Fitting a minibinder to a helix and a strand of an Lrp/AsnC family regulator

The chemical problem at this site is that greasy and polar groups sit side by side. The target, an Lrp/AsnC family transcriptional regulator from a Chloroflexota bacterium, presents a helix, a strand and an adjoining loop, where leucines and methionines lie among charged side chains and backbone groups able to form hydrogen bonds. A binder has to cover the hydrocarbon without leaving polar groups stripped of both water and partners. All structures here are generated by a model, and all binding effects are predicted by evaluating those interfaces, with nothing measured.

Target sequence: MTVSLDELDLTIIEALQEDGRTPFDKIASQTGASARTISARVSRLIEEGVIDIIAVVNPERVGYPVLAAVFIETEMAKTKAVAETLAKMPEIAFVSLTSGDPEIYASVRAQSNHALATLMTEKLPCIEGIRRSRMLLVLDVVKAASKWSIPKEPPHV

Starting binder, 94 residues: GEADFQNLKGFLKMLLDSFDRYITPAQRERIIERGGELIRRFLRRVSVEALADVLYNHASRRAREAYEAGRPLSDDEVDAMVDELGREFAALLQ

Co-folded model of the target and the binder:
């Protein structure tokens, strides 16, 4: 269900994406709205699921430096069950279902290279329905998903 | 032990998936064979954790180099890669 956003909503979202702790008084002064109006808008954006205000953890700084991309081929009838099993594993930072081959794309965060080896060679093979797992080394994270922002329409159309 | 050997050999195989565009199937099998011999030899003297670290870091470095070069590896380059892995394993004994 698409939510209708006006210019004030977009300004609030932009400010909070830059710093989730931006004071509402600061946004109010920048926009000419009252702080009470800003607070109500933020509450509605959260309630409607347009935004979440959360901490973004840097895994490397908290002892999870190992990142790998994992691609999983499944038996056709078991793809969803495999994905649900993966989603419960603490090493799995992201799981999506894809059409085609492979059927599952996941990202992994591990505390050590040995922990990654154990996940890939011992834990994953125990999941019923996995036909093959491939692990690709991530050379660089060029843009994190948390950095997506709402595309702006040009000032004139 | 044998469990640790199989863990590290499997890890080596998984790491080589990052090289699919740069090595032939024959080169892949040669790396697995020679890498497996190295793993079995050094596992008697070095922890599984230390060998896993060397395997990952070596593969990551070589994958980045292959990506930057943008071309397949020659047989000589593959042999040199495995020779260097052996030297990095040996350095753990110091």
């Amino acid at each position: 269900m698409t939510v209708s956003l006006d210019e004030l909503d977009l300004t609030i979202i932009e400010a909070l994406q830059e710093d989730g702790r931006t004071p509402f008084d600061k946004i109010a002064s920048q926009t000419g709205a009252s702080a009470r109006t800003i607070s109500a808008r933020v509450s509605r954006l959260i309630e409607e699921g347009v935004i979440d205000i959360i901490a973004v953890v840097n895994p490397e700084r908290v002892g999870y430096p190992v990142l790998a991309a994992v691609f999983i081929e499944t038996e056709m009838a078991k793809t969803k069950a495999v994905a649900e099993t993966l989603a419960k594993m603490p090493e799995i930072a992201f799981v999506s279902l894809t059409s085609g081959d492979p059927e599952i794309y996941a990202s992994v965060r591990a505390q050590s290279n040995h922990a990654l080896a154990t996940l890939m060679t011992e834990k994953l093979p125990c999941i019923e329905g996995i036909r093959r797992s491939r692990m690709l080394l991530v050379l660089d994270v060029v843009k994190a998903a948390s950095k997506w922002s709402i595309p702006k329409e040009p000032p004139h159309v | 032990g044998e469990a640790d050997f199989q863990n590290l050999k499997g890890f080596l195989k998984m790491l080589l998936d990052s090289f699919d565009r740069y090595i032939t199937p024959a080169q892949r099998e040669r790396i697995i064979e020679r890498g497996g011999e190295l793993i079995r030899r050094f596992l008697r003297r070095v922890s599984v954790e230390a060998l896993a670290d060397v395997l990952y870091n070596h593969a990551s470095r070589r994958a980045r180099e292959a990506y930057e070069a943008g071309r397949p590896l020659s047989d000589d380059e593959v042999d040199a890669m495995v020779d260097e892995l052996g030297r990095e394993f040996a350095a753990l004994l110091q």

The binder uses mainly its first and third helices. In the first, Asn7, Phe11, Met14, Leu15 and Ser18 run across the target's helix and strand, while Asp20 in the following loop pairs with target Arg134. The third, from Val48 to Tyr67, stretches from the target's Asn113 and His114 to its Leu139. A script chooses the mutations, and each variant is built on the best design so far.

We begin with phenylalanine 11 to isoleucine, together with valine 48 to phenylalanine. This variant is predicted to be a far worse binder than the starting design. Originally, binder Phe11 rests on target Leu116, Ala117 and Met135, and binder Val48 on target His114. The model cannot place the variant with any confidence, so there are no trustworthy new contacts to compare, and neither mutation can be singled out. Both are dropped.

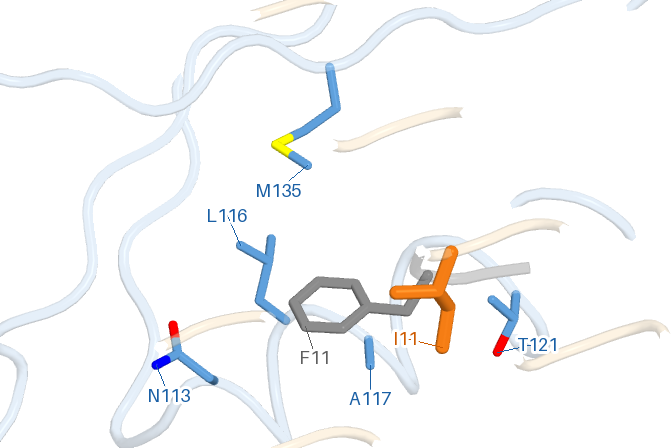
Phenylalanine 11 to isoleucine near target Leu116, Ala117 and Met135, with the old side chain gray, the new one orange and target residues blue, as in all close-ups. Here and below, any dashes link polar atoms that lie close in one sampled model; the text follows the consensus of the predictions, so the two can differ.

The asparagine 7 to leucine variant is computed to be a stronger binder than the starting design. In the binder's first helix, Asn7 hydrogen bonds to target Glu122. Leucine gives that up and lies against His114, Ala117 and Thr118 on the target's helix. A hydrogen bond near solvent often earns little, because water serves both partners about as well, so covering this surface with hydrocarbon is plausibly the better trade. Leu7 is carried forward.

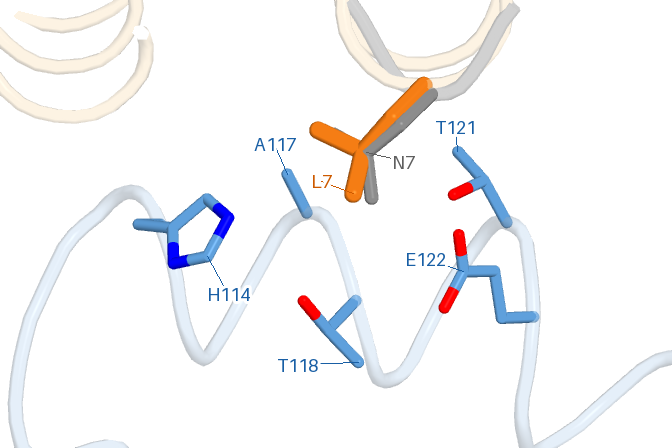
Asparagine 7 to leucine, with target His114, Ala117, Thr118 and Glu122.

Methionine 14 to histidine is predicted to be beneficial for binding. Binder Met14 reaches target Met120 and the strand residues Ser133, Arg134 and Met135, whereas histidine keeps just the methionines. The contacts do not explain the gain, though a compact ring with polar edges may suit a spot where greasy side chains meet strand backbone. His14 joins Leu7 in the best design so far.

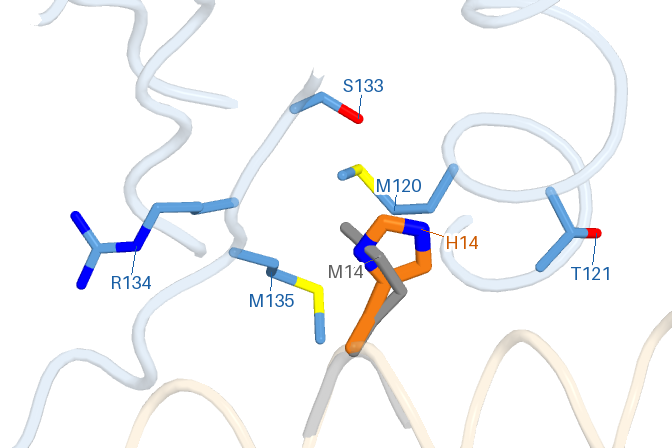
Methionine 14 to histidine, with target Met120, Ser133, Arg134 and Met135.

Next come aspartate 20 to alanine and alanine 52 to phenylalanine, which our model estimates to diminish binding. Removing the binder's Asp20 ends the salt bridge with target Arg134. In the third helix, Phe52 keeps alanine's contacts with target Asn113 and His114 and adds Ala117. Its neighbours adjust: binder Glu49 gains a hydrogen bond to target His114, but binder Leu7 and Val48 leave that histidine, and binder Tyr56 leaves target Leu116. The lost charge pair, crowding by the ring, or both could be responsible. Neither mutation is kept.

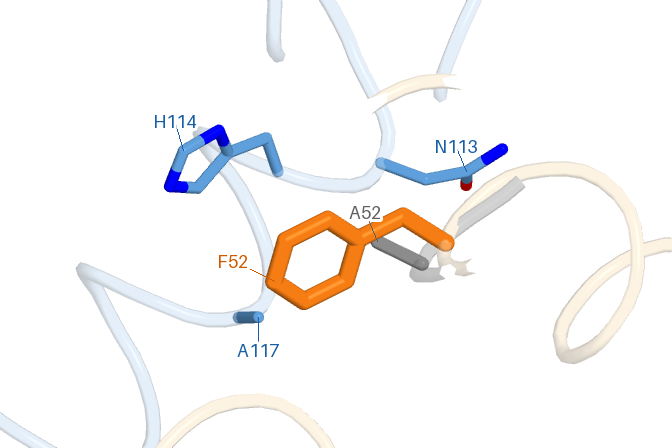
Alanine 52 to phenylalanine, with target Asn113, His114 and Ala117.

With alanine 52 to leucine alone, the variant is expected to bind about as well as the best design so far. Leucine also adds target Ala117, and again the binder's Val48 and Tyr56 lose target His114 and Leu116, respectively. Extra bulk here seems to gain one contact at the expense of others, so Ala52 stays.

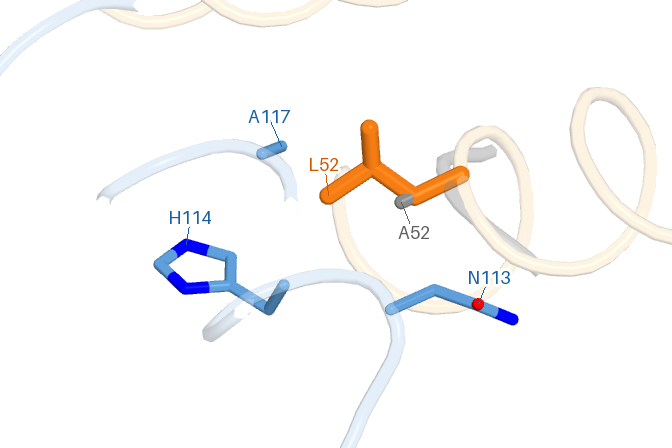
Alanine 52 to leucine, with target Asn113, His114 and Ala117.

The variant combining phenylalanine 11 to isoleucine with valine 48 to threonine is a much weaker predicted binder than the best design so far. Binder Ile11 touches target Ala117, Met120 and Met135 but no longer Leu116. Binder Thr48 still meets target His114, although binder Ala52 loses it. A short, branched side chain may be a poor substitute for a broad ring, but the threonine could share the blame. Both are discarded.

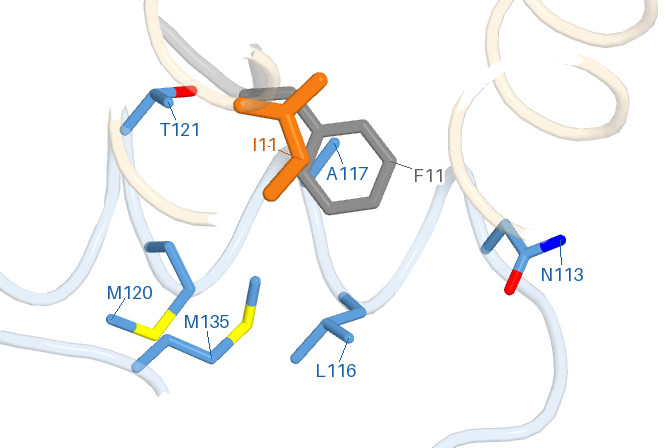
Phenylalanine 11 to isoleucine, with target Leu116, Ala117, Met120 and Met135.

Histidine 14 to aspartate, paired with alanine 59 to valine, is computed to be strongly detrimental. Binder Asp14 keeps target Met135 but loses Met120, while position 59 in the third helix only grazes target Leu137 before and after. Pressing a carboxylate against methionine costs hydration without supplying a countercharge, which makes aspartate the likelier culprit. Valine could also disturb the binder's own helix, however, and neither goes forward.

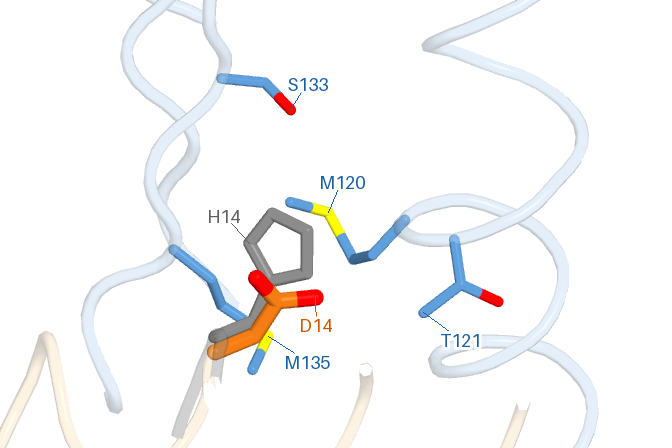
Histidine 14 to aspartate, with target Met120, Ser133 and Met135.

The model estimates that leucine 7 to phenylalanine weakens binding. The ring retains leucine's contacts with target His114, Ala117 and Thr118 and extends to Glu122, and binder His14 gains a hydrogen bond to the backbone of target Met120. Yet the binder's Val48 and Ala52 come away from the target's helix. The larger side chain may be propping the binder's third helix off the surface. Leu7 remains.

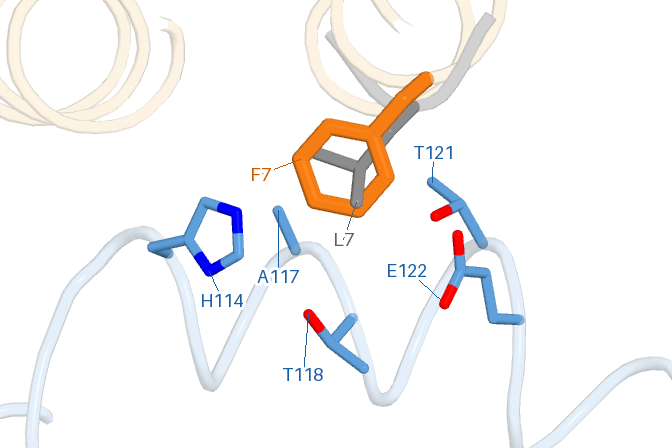
Leucine 7 to phenylalanine, with target His114, Ala117, Thr118 and Glu122.

Phenylalanine 11 to leucine gives a worse predicted binder than the best design so far. Binder Leu11 holds on to target Ala117 but loses Leu116 and Met135. This mutation stands alone, and it suggests that hydrophobicity is not enough: the ring's size and shape appear to help bridge the target's helix and strand. That would also fit both isoleucine variants. Phe11 is retained.

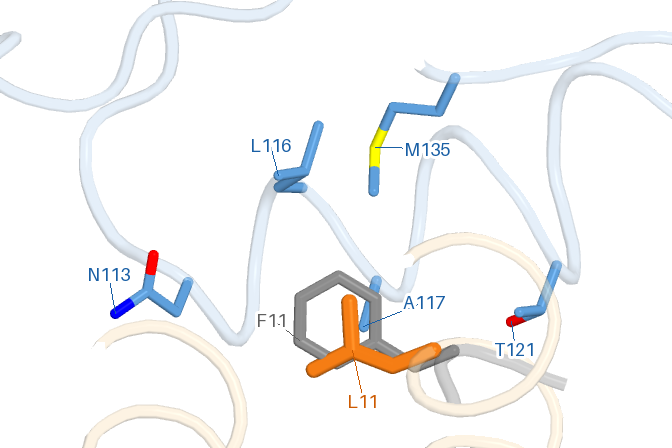
Phenylalanine 11 to leucine, with target Leu116, Ala117 and Met135.

The variant with histidine 14 to glutamine and arginine 64 to serine is modelled as a weaker binder. Binder Gln14 keeps target Met120 and Met135 and adds hydrogen bonds to the backbone of Ser133 and Met135. In the third helix, however, Arg64 both lies against target Leu139 and hydrogen bonds to its backbone, and serine scarcely reaches it. Losing that grip may outweigh anything glutamine offers, but the two effects cannot be separated. Both are set aside.

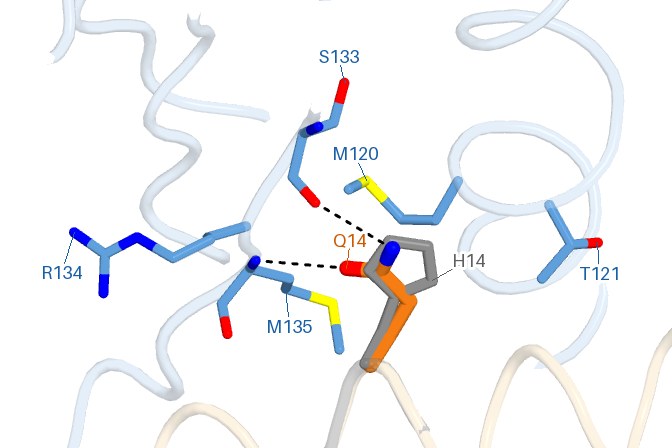
Histidine 14 to glutamine, with target Met120, Ser133 and Met135.

Serine 60 to lysine, together with alanine 63 to valine, is predicted to benefit binding. The small original residues in the binder's third helix hardly reach the target's loop, whereas both replacements settle against target Leu139. Binder His14 also picks up target Ser133. Lysine has a long hydrocarbon stem that can cover a leucine while its charged tip stays in water, so better enclosure of Leu139 is a reasonable explanation. The credit belongs to the pair, and both are carried forward.

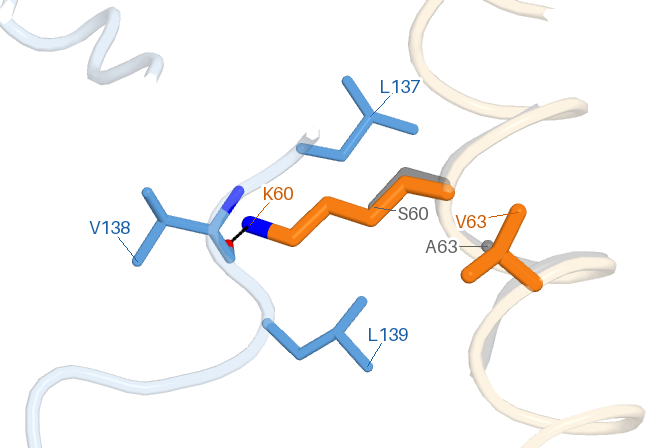
Serine 60 to lysine and alanine 63 to valine, with target Leu137, Val138 and Leu139.

Our model finds that serine 18 to asparagine leaves binding about unchanged. Binder Ser18 touches target Leu137 and hydrogen bonds to its backbone. Asparagine does the same, adding contact with target Leu136 and a hydrogen bond to the backbone of Met135. Meanwhile, binder Asp17 exchanges its own bond to that backbone for one to target Arg134, and binder Tyr67 loses target Leu139. The gains and losses apparently cancel, and Ser18 stays.

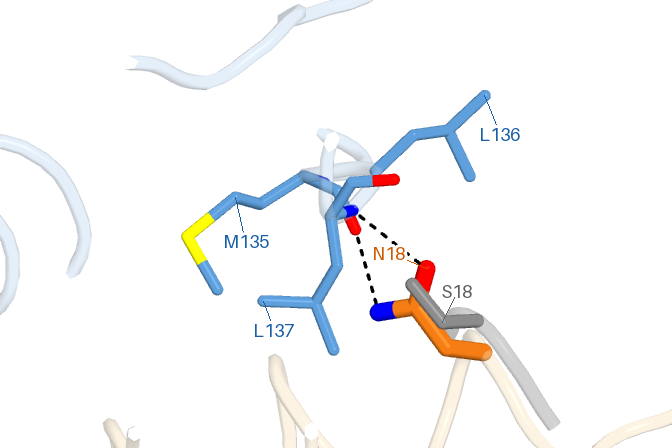
Serine 18 to asparagine, with target Met135, Leu136 and Leu137.

The tyrosine 56 to valine variant is predicted to be about as good a binder as the best design so far. In the binder's third helix, valine keeps target Asn113 and Leu137 but gives up Leu116. Binder Ser18 loses its packing against target Leu137, while binder Lys60 now reaches it, perhaps compensating. The ring seems dispensable in this background, but with no gain, Tyr56 is kept.

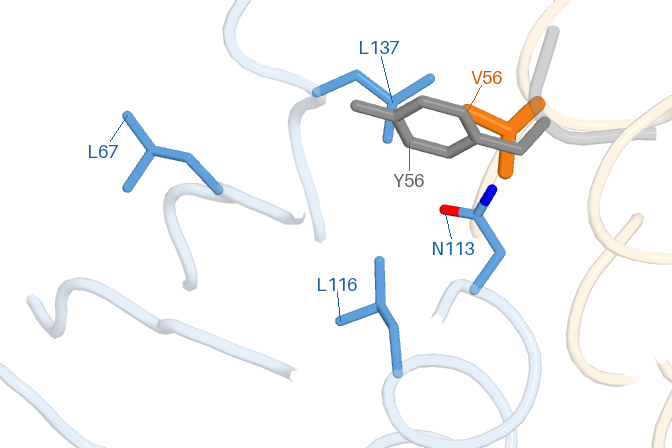
Tyrosine 56 to valine, with target Asn113, Leu116 and Leu137.

Valine 63 to methionine is computed to be no different in binding, or nearly so. Either binder residue rests on target Leu139, and the longer chain finds no new partner, while binder Asp17 loses its hydrogen bond to the backbone of target Met135. Valine appears to be large enough, and it remains.

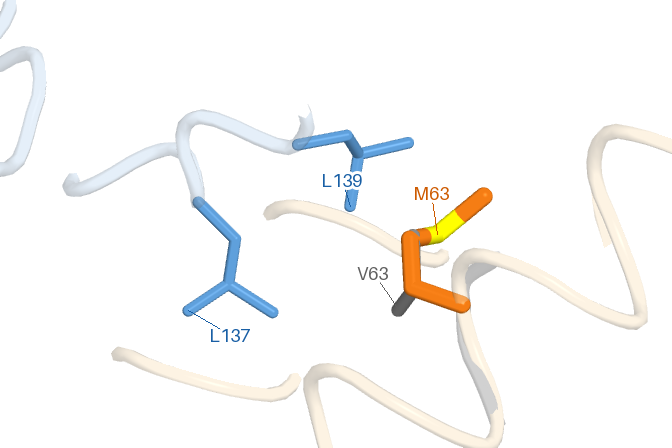
Valine 63 to methionine, with target Leu137 and Leu139.

Leucine 7 to alanine, combined with serine 18 to asparagine, is expected to be highly detrimental to binding. Binder Ala7 abandons target His114, Ala117 and Thr118 and only brushes Thr121 and Glu122. Binder Asn18 makes the same contacts as when tried alone. Since it was neutral then, on the same background, the damage most likely comes from removing leucine and uncovering the target's helix. Neither mutation is adopted.

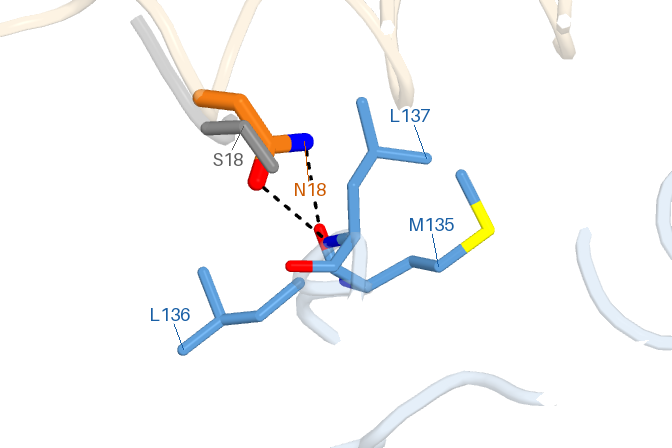
Serine 18 to asparagine, with target Met135, Leu136 and Leu137.

The model estimates that glutamate 49 to glycine makes little difference to binding. Glu49, in the binder's third helix, leans on target His114, and glycine all but loses that contact. It probably contributes little, perhaps because binder Leu7 and Val48 also cover this histidine. Glu49 stays.

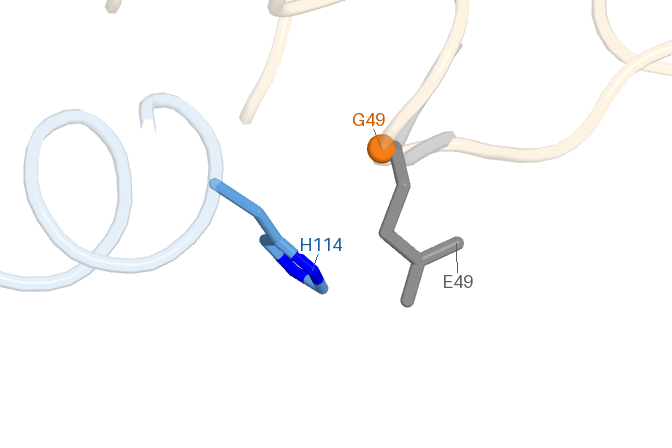
Glutamate 49 to glycine, with target His114.

The best design overall carries asparagine 7 to leucine, methionine 14 to histidine, serine 60 to lysine and alanine 63 to valine. It is predicted to bind far better than the starting design, and its interface is modelled with confidence.

Final binder: GEADFQLLKGFLKHLLDSFDRYITPAQRERIIERGGELIRRFLRRVSVEALADVLYNHAKRRVREAYEAGRPLSDDEVDAMVDELGREFAALLQ

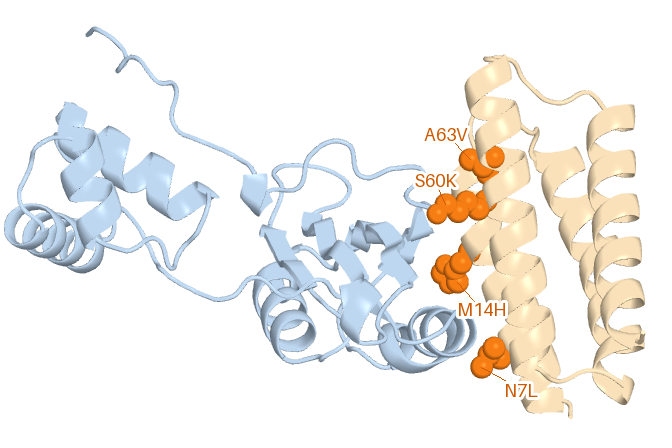
The whole final complex, with the target pale blue, the binder pale orange and side chains that differ from the start as orange spheres.

So what does this target want? The predictions favor a medium-sized hydrophobic side chain at binder position 7, with leucine covering target His114, Ala117 and Thr118, and phenylalanine at 11, spanning target Leu116 and Met135. At binder position 14 they prefer histidine to methionine against target Met120 and Met135. They also favor surrounding target Leu139, with binder Lys60 and Val63 joining Arg64 and Tyr67. Binder Arg64 and Asp20 are sensible to keep for their polar contacts, although each was removed only alongside another mutation.

There is more latitude at binder positions 18, 49, 52, 56 and 63, where the single mutations tried leave predicted binding about level. The predictions argue against an aromatic ring or a very small side chain at binder position 7, an aliphatic replacement at 11 and, less certainly, a negative charge at 14. Throughout, they favor side chains that cover the target's surface without displacing their neighbours.